# Mutating a minibinder against a Bacteroidota thioesterase domain-containing protein

The target was a thioesterase domain-containing protein from Bacteroidota.

Target sequence: MQKPSEFLKAQEGKEVSRSPSPLMNWLNPTIISVETGKLVFQYLIREEMTNPMGILHGGITAAIIDDAVGATVICYDDPVFHVTLNNVVDYFNAAKAGDVIIAETLVIKKGRQVVNVQCEVWNEDRTRMIARGYSNLLRTDRKRPGSE

Starting binder: SDSGDANNPRVQEFVRRMAENGNQLIKKMREADDDGTPDQFQAILEDSEPKAQAIMKEYSGVLMSSAARAATAQYRSIHSKFQEFVDRERAAAQ

This is the structural model for those sequences.
Amino acid sequence: MQKPSEFLKAQEGKEVSRSPSPLMNWLNPTIISVETGKLVFQYLIREEMTNPMGILHGGITAAIIDDAVGATVICYDDPVFHVTLNNVVDYFNAAKAGDVIIAETLVIKKGRQVVNVQCEVWNEDRTRMIARGYSNLLRTDRKRPGSE
Amino acid sequence: SDSGDANNPRVQEFVRRMAENGNQLIKKMREADDDGTPDQFQAILEDSEPKAQAIMKEYSGVLMSSAARAATAQYRSIHSKFQEFVDRERAAAQ
């Protein structure tokens, strides 16, 4: 069985449409970089991701952050599921349909049971921050789907 | 019903205080994670609960608002997940 870290590393430079995460598949990121504790994703903002004003929904931004954080934790290849305790998002600048945005995660601390991960969301050239998130995840005693 | 709760200053303060208490619980667990014993984890949980109860008592008049119920549910979710973790650690130590 290919480890999640090896699978995602092999996807560098490619769009992801067939992963174990239905949310990731729907978000359809391009994997830019995969390193333990630090992942970089690129997203094209589609019309269905926007509110009536054509602005990326804050809820979709939060989903991008949550999905990227989850993938980052999965890349430690730990076979157990981690449950999200919280996901705190600060919003700074808008994004619109047609924009390309970058999500970059960084593990701040990986303890025995609790993992703290930051995610920054930027415009394509990294001159404006769209949002910044912090997540805490708790290691459980249940196997991750597909970890066998 | 629950109309006007988002603009009520007491509801807003309750939500802030409960979120802060939940965040402190997470922080203390994270800080103790590497070197903590099951008893230390249990003590962190036991310290958190009276603080939550005190906040709920102070803001008892607004507890039925939608935002206040959501804040309470979020704290209870965090606490329950940590209690499940601590219960496993204590069982394994026996």

All structures here were computed, and every statement about binding is a prediction drawn from those models, with nothing measured.

## Helix 2 and the adjoining loop

The first variant, D34R, scored far below the starting design, which remained the template for further mutations. Binder Asp34, in the loop after helix 2, had formed a salt bridge with target Lys109 and hydrogen bonds with target Arg112. The variant could not be placed reliably, but arginine beside these positive residues probably replaced attraction with repulsion.

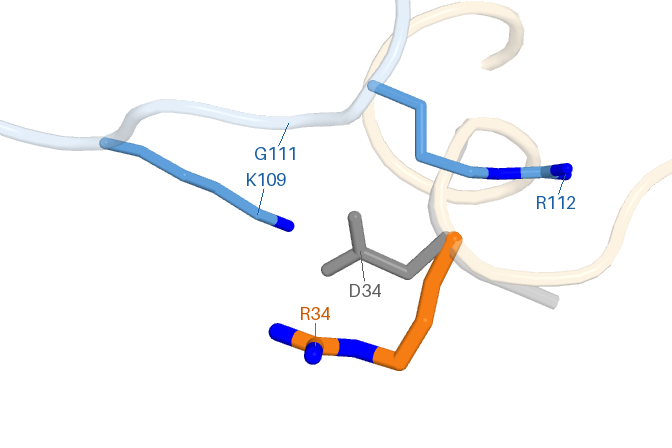
D34R beside target Lys109, Gly111 and Arg112, with the old side chain gray, the new one orange and target residues blue. Only one of the repeated predictions is pictured each time, with dashes for its possible hydrogen bonds; the text goes by what most predictions agree on, which may be fewer bonds.

With R30K, the modelled interaction got weaker. Binder Arg30, on helix 2, had rested against target Val114 and Asn116 and hydrogen bonded to Asn136, while its backbone bonded to target Lys109. Keeping the positive charge was not enough, and the lysine variant's docking was too uncertain to show why.

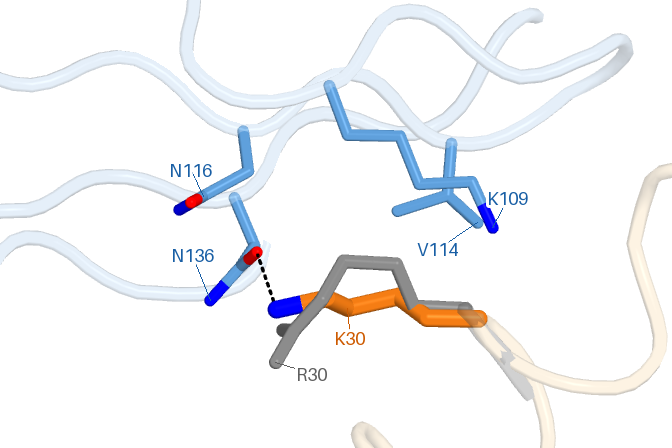
R30K with target Lys109, Val114, Asn116 and Asn136.

Together, I26V, D33Q and F41S scored far below the template. On helix 2, binder Ile26 had covered target Leu85, Asn86 and Asn136, and binder Asp33 had hydrogen bonded to the target backbone from Arg112 to Val114. Binder Phe41, on helix 3, had only grazed target Arg112. Glutamine may have fitted that backbone poorly, but no dependable complex emerged and no single mutation could be blamed.

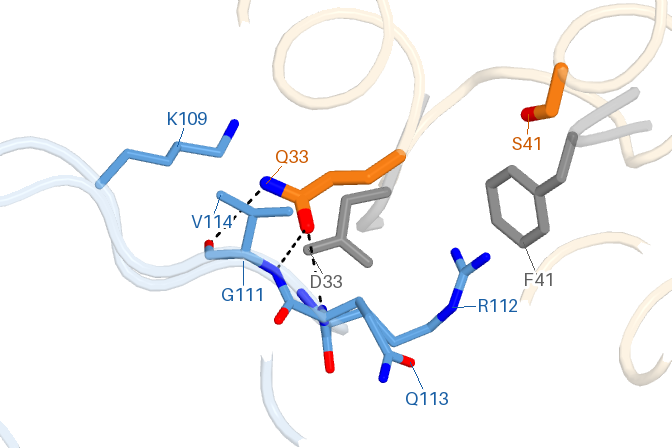
D33Q and F41S near target Lys109 and Gly111 through Val114.

## Where helices 2 and 4 meet the target strands

F85M made the modelled interaction stronger and became the new template. On helix 4, binder Met85 lay against target Gln113 and Leu138, as phenylalanine had. Binder Glu89 gained a hydrogen bond to target Gln113, while binder Ile26 lost contact with target Asn86 and binder Asp34 lost its bond to the target Arg112 backbone. Flexible methionine may have settled into this spot more easily than a rigid ring.

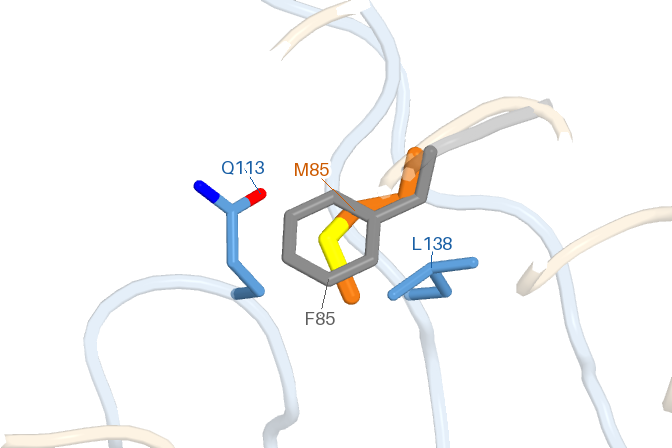
F85M with target Gln113 and Leu138.

R30S scored about level with this template and was not kept. Binder Ser30 retained the backbone hydrogen bond to target Lys109 and the contact with Val114, but no longer reached target Asn116 or Asn136. Those longer contacts therefore looked dispensable, so losing them would not explain the earlier lysine result.

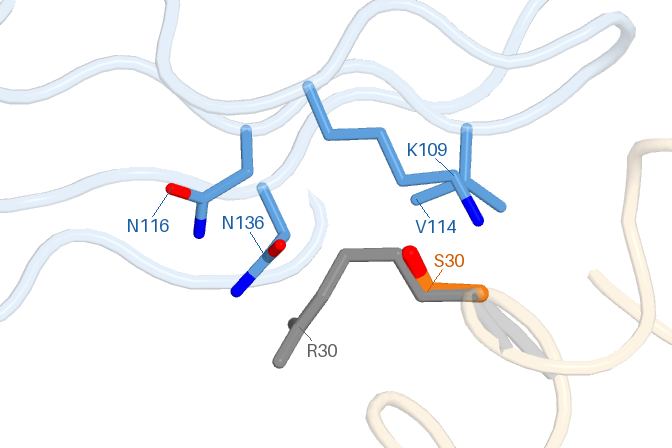
R30S facing target Lys109, Val114, Asn116 and Asn136.

The helix 4 mutation I78V left the modelled interaction essentially unchanged, and the template stood. Both isoleucine and valine only brushed target Leu85, so removing a methyl group changed little at the interface.

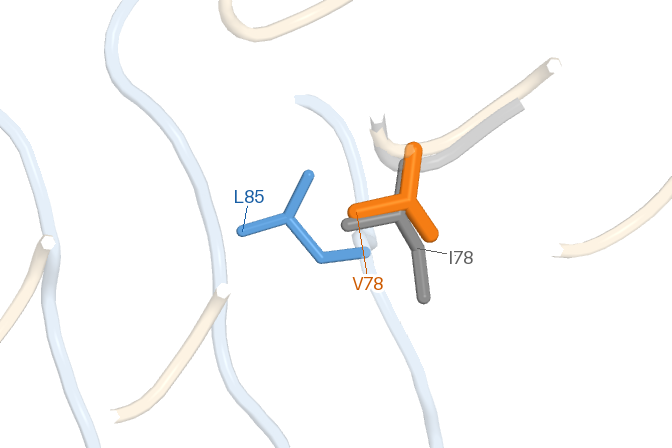
I78V next to target Leu85.

A variant combining R30S, R76E and F82L scored above the template, and all three mutations were carried forward. Binder Ser30 behaved as before, and position 76 on helix 4 made no lasting target contact with either charge. Further along that helix, Leu82 kept phenylalanine's contacts with target Leu85 and Leu138 but lost Val114, while binder Ile26 regained target Asn86. Since R30S alone had been neutral, the gain presumably involved one or both of the other mutations.

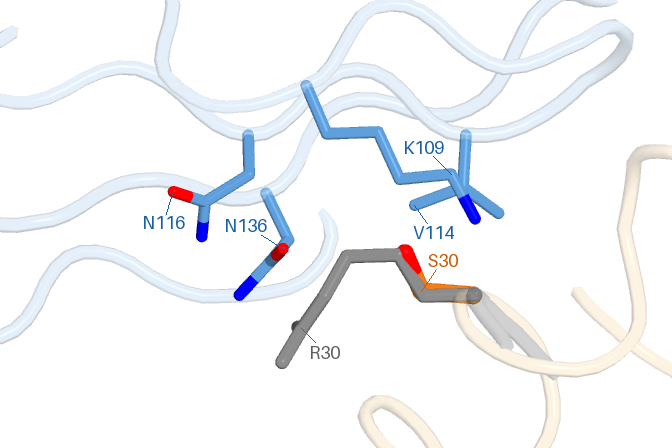
R30S from the combined variant, with target Lys109, Val114, Asn116 and Asn136.

E31Q, on helix 2, roughly tied with the new template and was set aside. Glutamate and glutamine alike only skimmed target Lys109, suggesting that this negative charge contributed little.

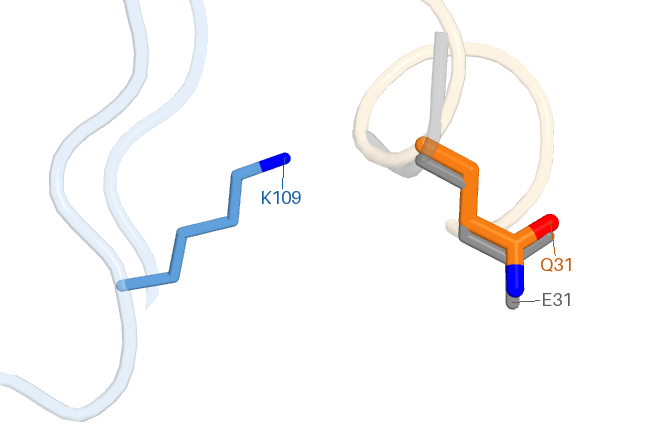
E31Q near target Lys109.

After E84D, the modelled interaction was about the same, so the template kept Glu84. Neither acid made a persistent target contact from this helix 4 position, which probably explained the indifference to length.

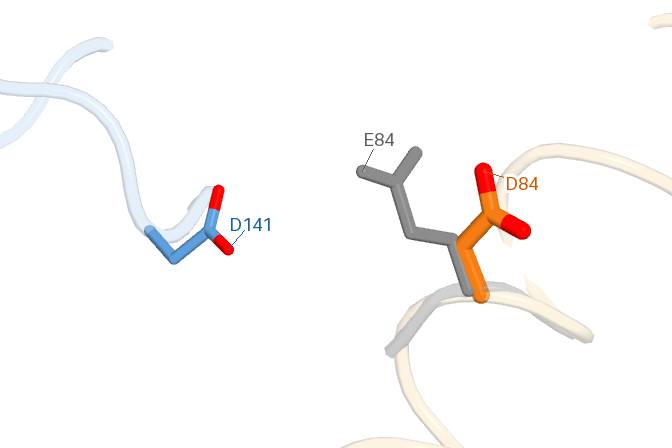
E84D with target Asp141.

## Around the target's Gly111–Gln113 loop

D34W made the modelled interaction much weaker. Binder Trp34 leaned on target Lys109 and kept its own backbone bond to target Arg112, but the salt bridge and the bond to the Arg112 backbone were gone. Taken with D34R, this suggested that the site needed a small acid, for which extra bulk was no substitute.

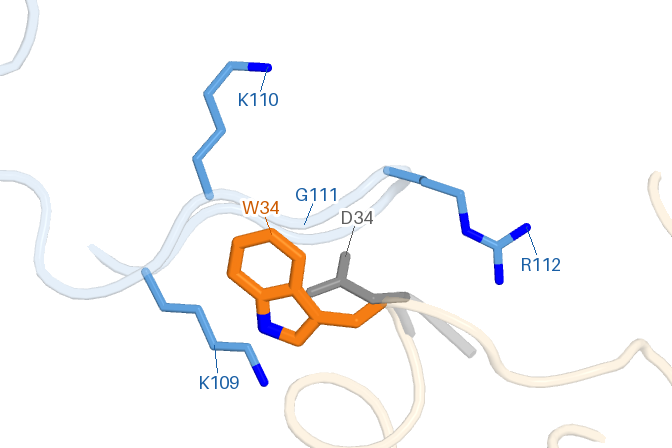
D34W beside target Lys109, Lys110, Gly111 and Arg112.

Combining S30E, L82W and E89D gave a variant that scored far below the template. Binder Ser30 had touched target Val114, binder Leu82 had met target Leu85 and Leu138, and binder Glu89 had a salt bridge to target Arg112 alongside its Gln113 bond. Crowding by tryptophan or the shorter reach of aspartate could have hurt, but the effects were not separable and the modelled arrangement was unreliable.

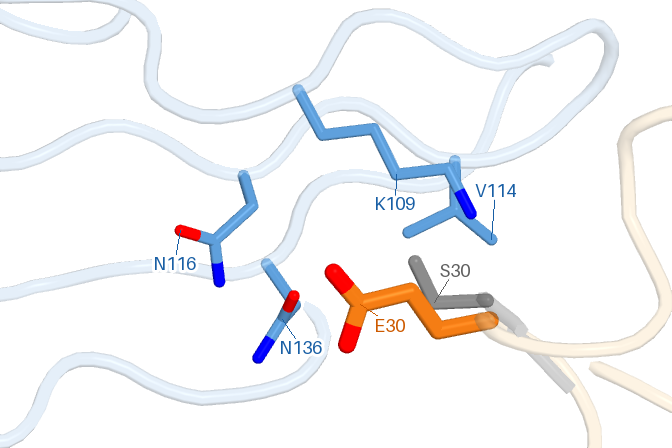
S30E with target Lys109, Val114, Asn116 and Asn136.

The D33P variant scored far below the template. Binder Asp33 had nestled against the target loop and bonded to its backbone, whereas proline held no stable contact. The salt bridge from binder Asp34 to target Lys109 also disappeared, as did the bond from binder Gln74 to the target Leu85 backbone. Proline has no carboxylate to accept hydrogen bonds, and it may also have distorted the end of helix 2.

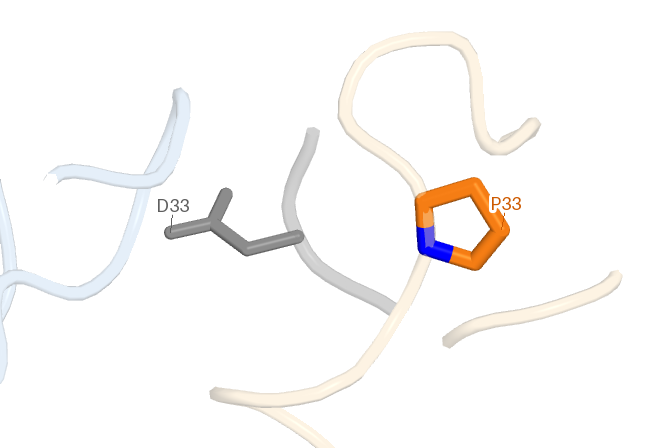
D33P with the old binder laid onto the new pose and no target residue close enough to draw.

## The patch around target Leu85

With L82Y, the modelled interaction became much weaker. Binder Tyr82 touched target Val114 as well as Leu85 and Leu138, and binder Glu84 gained a salt bridge to target Arg142. However, binder Ser30 lost target Val114, and binder Glu89 lost its salt bridge to target Arg112. Because phenylalanine had been tolerated in earlier templates, the polar hydroxyl in this hydrophobic patch was a plausible cause.

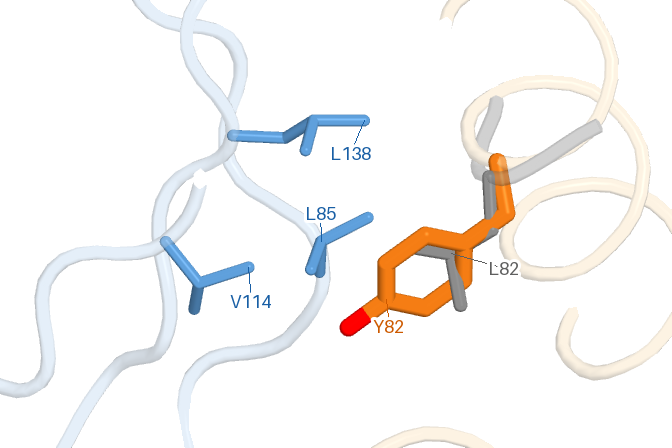
L82Y among target Leu85, Val114 and Leu138.

I78A scored above the template and was carried forward. Binder Ala78 had only glancing contact with target Leu85, like isoleucine and valine, so the contacts did not explain the gain. Alanine favors helices more than either of those beta-branched residues, which would fit the neutral I78V result.

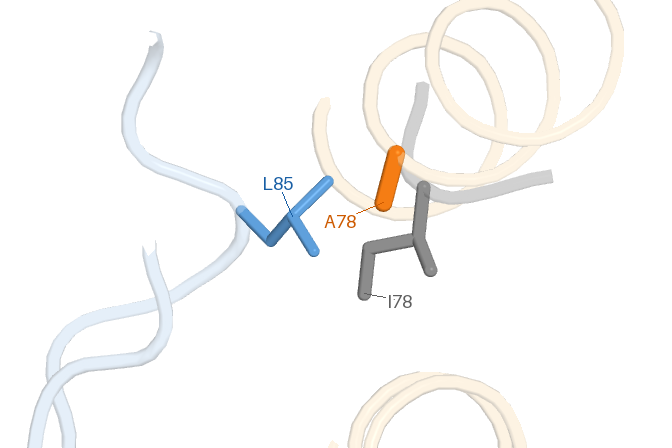
I78A next to target Leu85.

K81D, on helix 4, made no appreciable difference to the modelled interaction and was not adopted. Binder Lys81 had lain across target Val83 and Leu85 and hydrogen bonded to the Thr84 backbone, while aspartate kept only the Val83 contact. Lysine's additional contacts apparently added little overall.

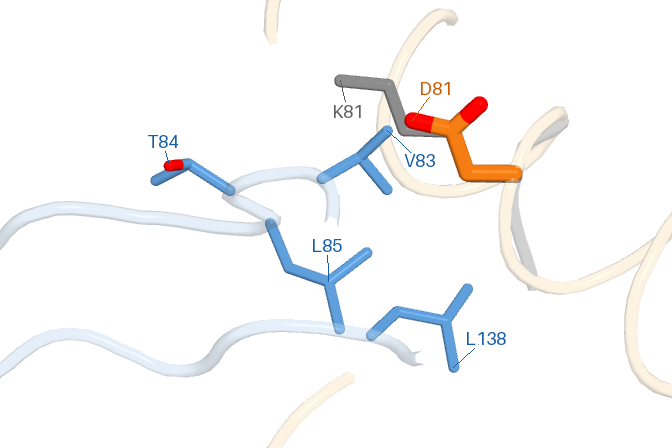
K81D with target Val83, Thr84, Leu85 and Leu138.

## The partners of target Arg112 and Gln113

D33W scored far below the template. Of binder Asp33's network, tryptophan retained only contact with target Gln113. Binder Ser30 and Asp34 lost their bonds to target Lys109, and Asp34 traded its bond to the target Arg112 backbone for a salt bridge with that residue. New contacts from binder Ala19 to target Val88 and binder Gln74 to target Asn86 did not compensate. The large ring probably could not occupy aspartate's niche.

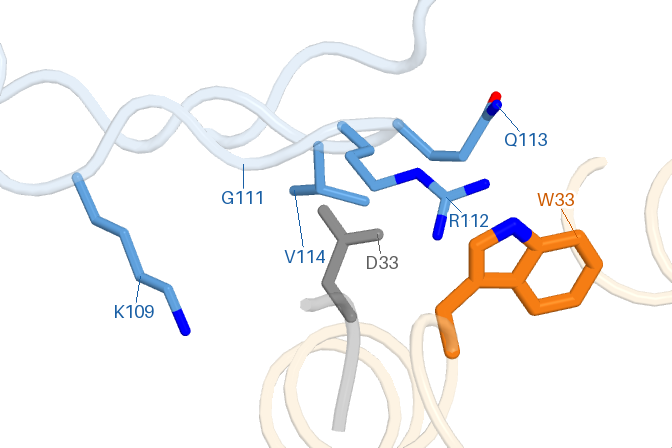
D33W beside target Lys109 and Gly111 through Val114.

When S30E, D33W and K81M were made together, the modelled interaction got much weaker. The original binder residues had hydrogen bonded to target Lys109, the Arg112–Val114 backbone and Thr84, respectively, and no trustworthy pose showed what replaced those bonds. D33W had been very damaging alone and could have accounted for the drop, leaving the other two effects unknown.

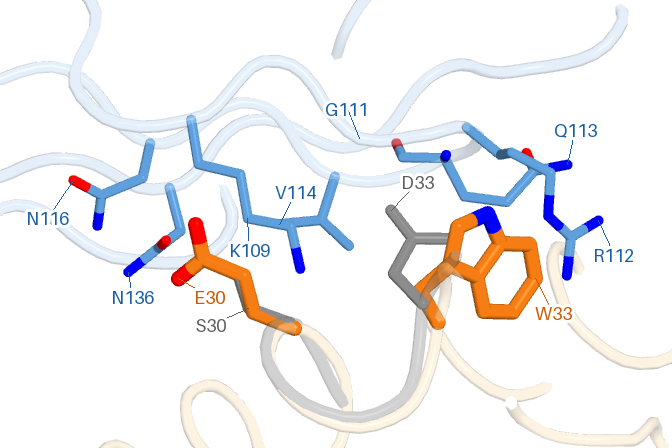
D33W and S30E laid onto the earlier design's pose, with target Lys109, Gly111 through Val114, Asn116 and Asn136.

E89H, on helix 4, scored below the template. Binder His89 touched target Gln113 and still hydrogen bonded to it, but lacked glutamate's salt bridge to target Arg112. Neighboring binder Arg88 gained a salt bridge to target Asp141 while losing target Thr140 and the Arg139 backbone bond. Removing the negative charge likely contributed to the decline.

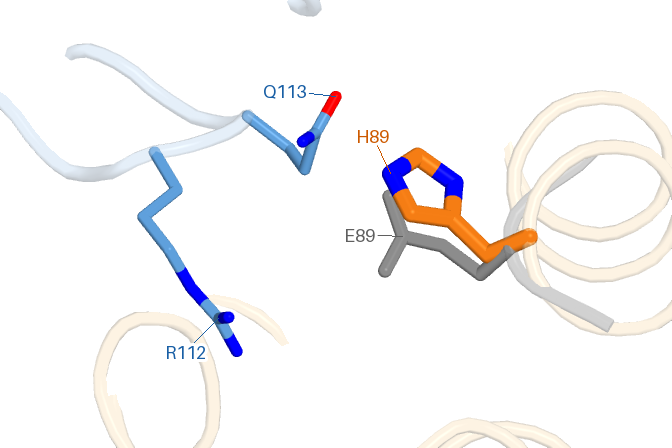
E89H with target Arg112 and Gln113.

## The whole interface

The best design carried R30S, R76E, I78A, F82L and F85M. It scored far above the starting binder, and its interface was predicted with confidence.

Final binder: SDSGDANNPRVQEFVRRMAENGNQLIKKMSEADDDGTPDQFQAILEDSEPKAQAIMKEYSGVLMSSAARAATAQYESAHSKLQEMVDRERAAAQ

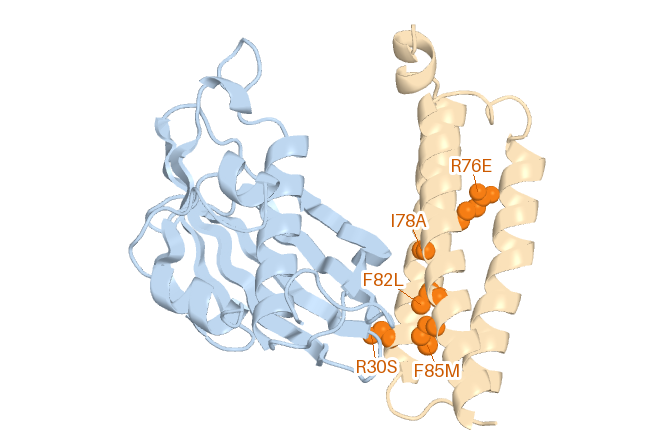
The final complex, with the target pale blue, the binder pale orange and side chains that differ from the start as orange spheres.

The predictions favored acidic binder residues around the target's positively charged loop: Asp33 against the Arg112–Val114 backbone, Asp34 paired with target Lys109, and Glu89 paired with target Arg112. Beside target Leu138, they favored the medium-sized hydrophobic binder residues Met85 and Leu82, although the change to leucine was never tested alone. Alanine was preferred at binder position 78, and serine sufficed at 30.

Binder Asn23, Ile26 and Gln74 met the target's Leu85–Asn86 strand, and binder Arg88 met target Arg139–Asp141, but their individual importance was not established. Binder positions 31, 81 and 84 tolerated the single mutations tried. The changes to avoid, by these predictions, were proline or tryptophan at binder position 33, arginine or tryptophan at 34, tyrosine at 82 and, less severely, lysine at 30 or histidine at 89.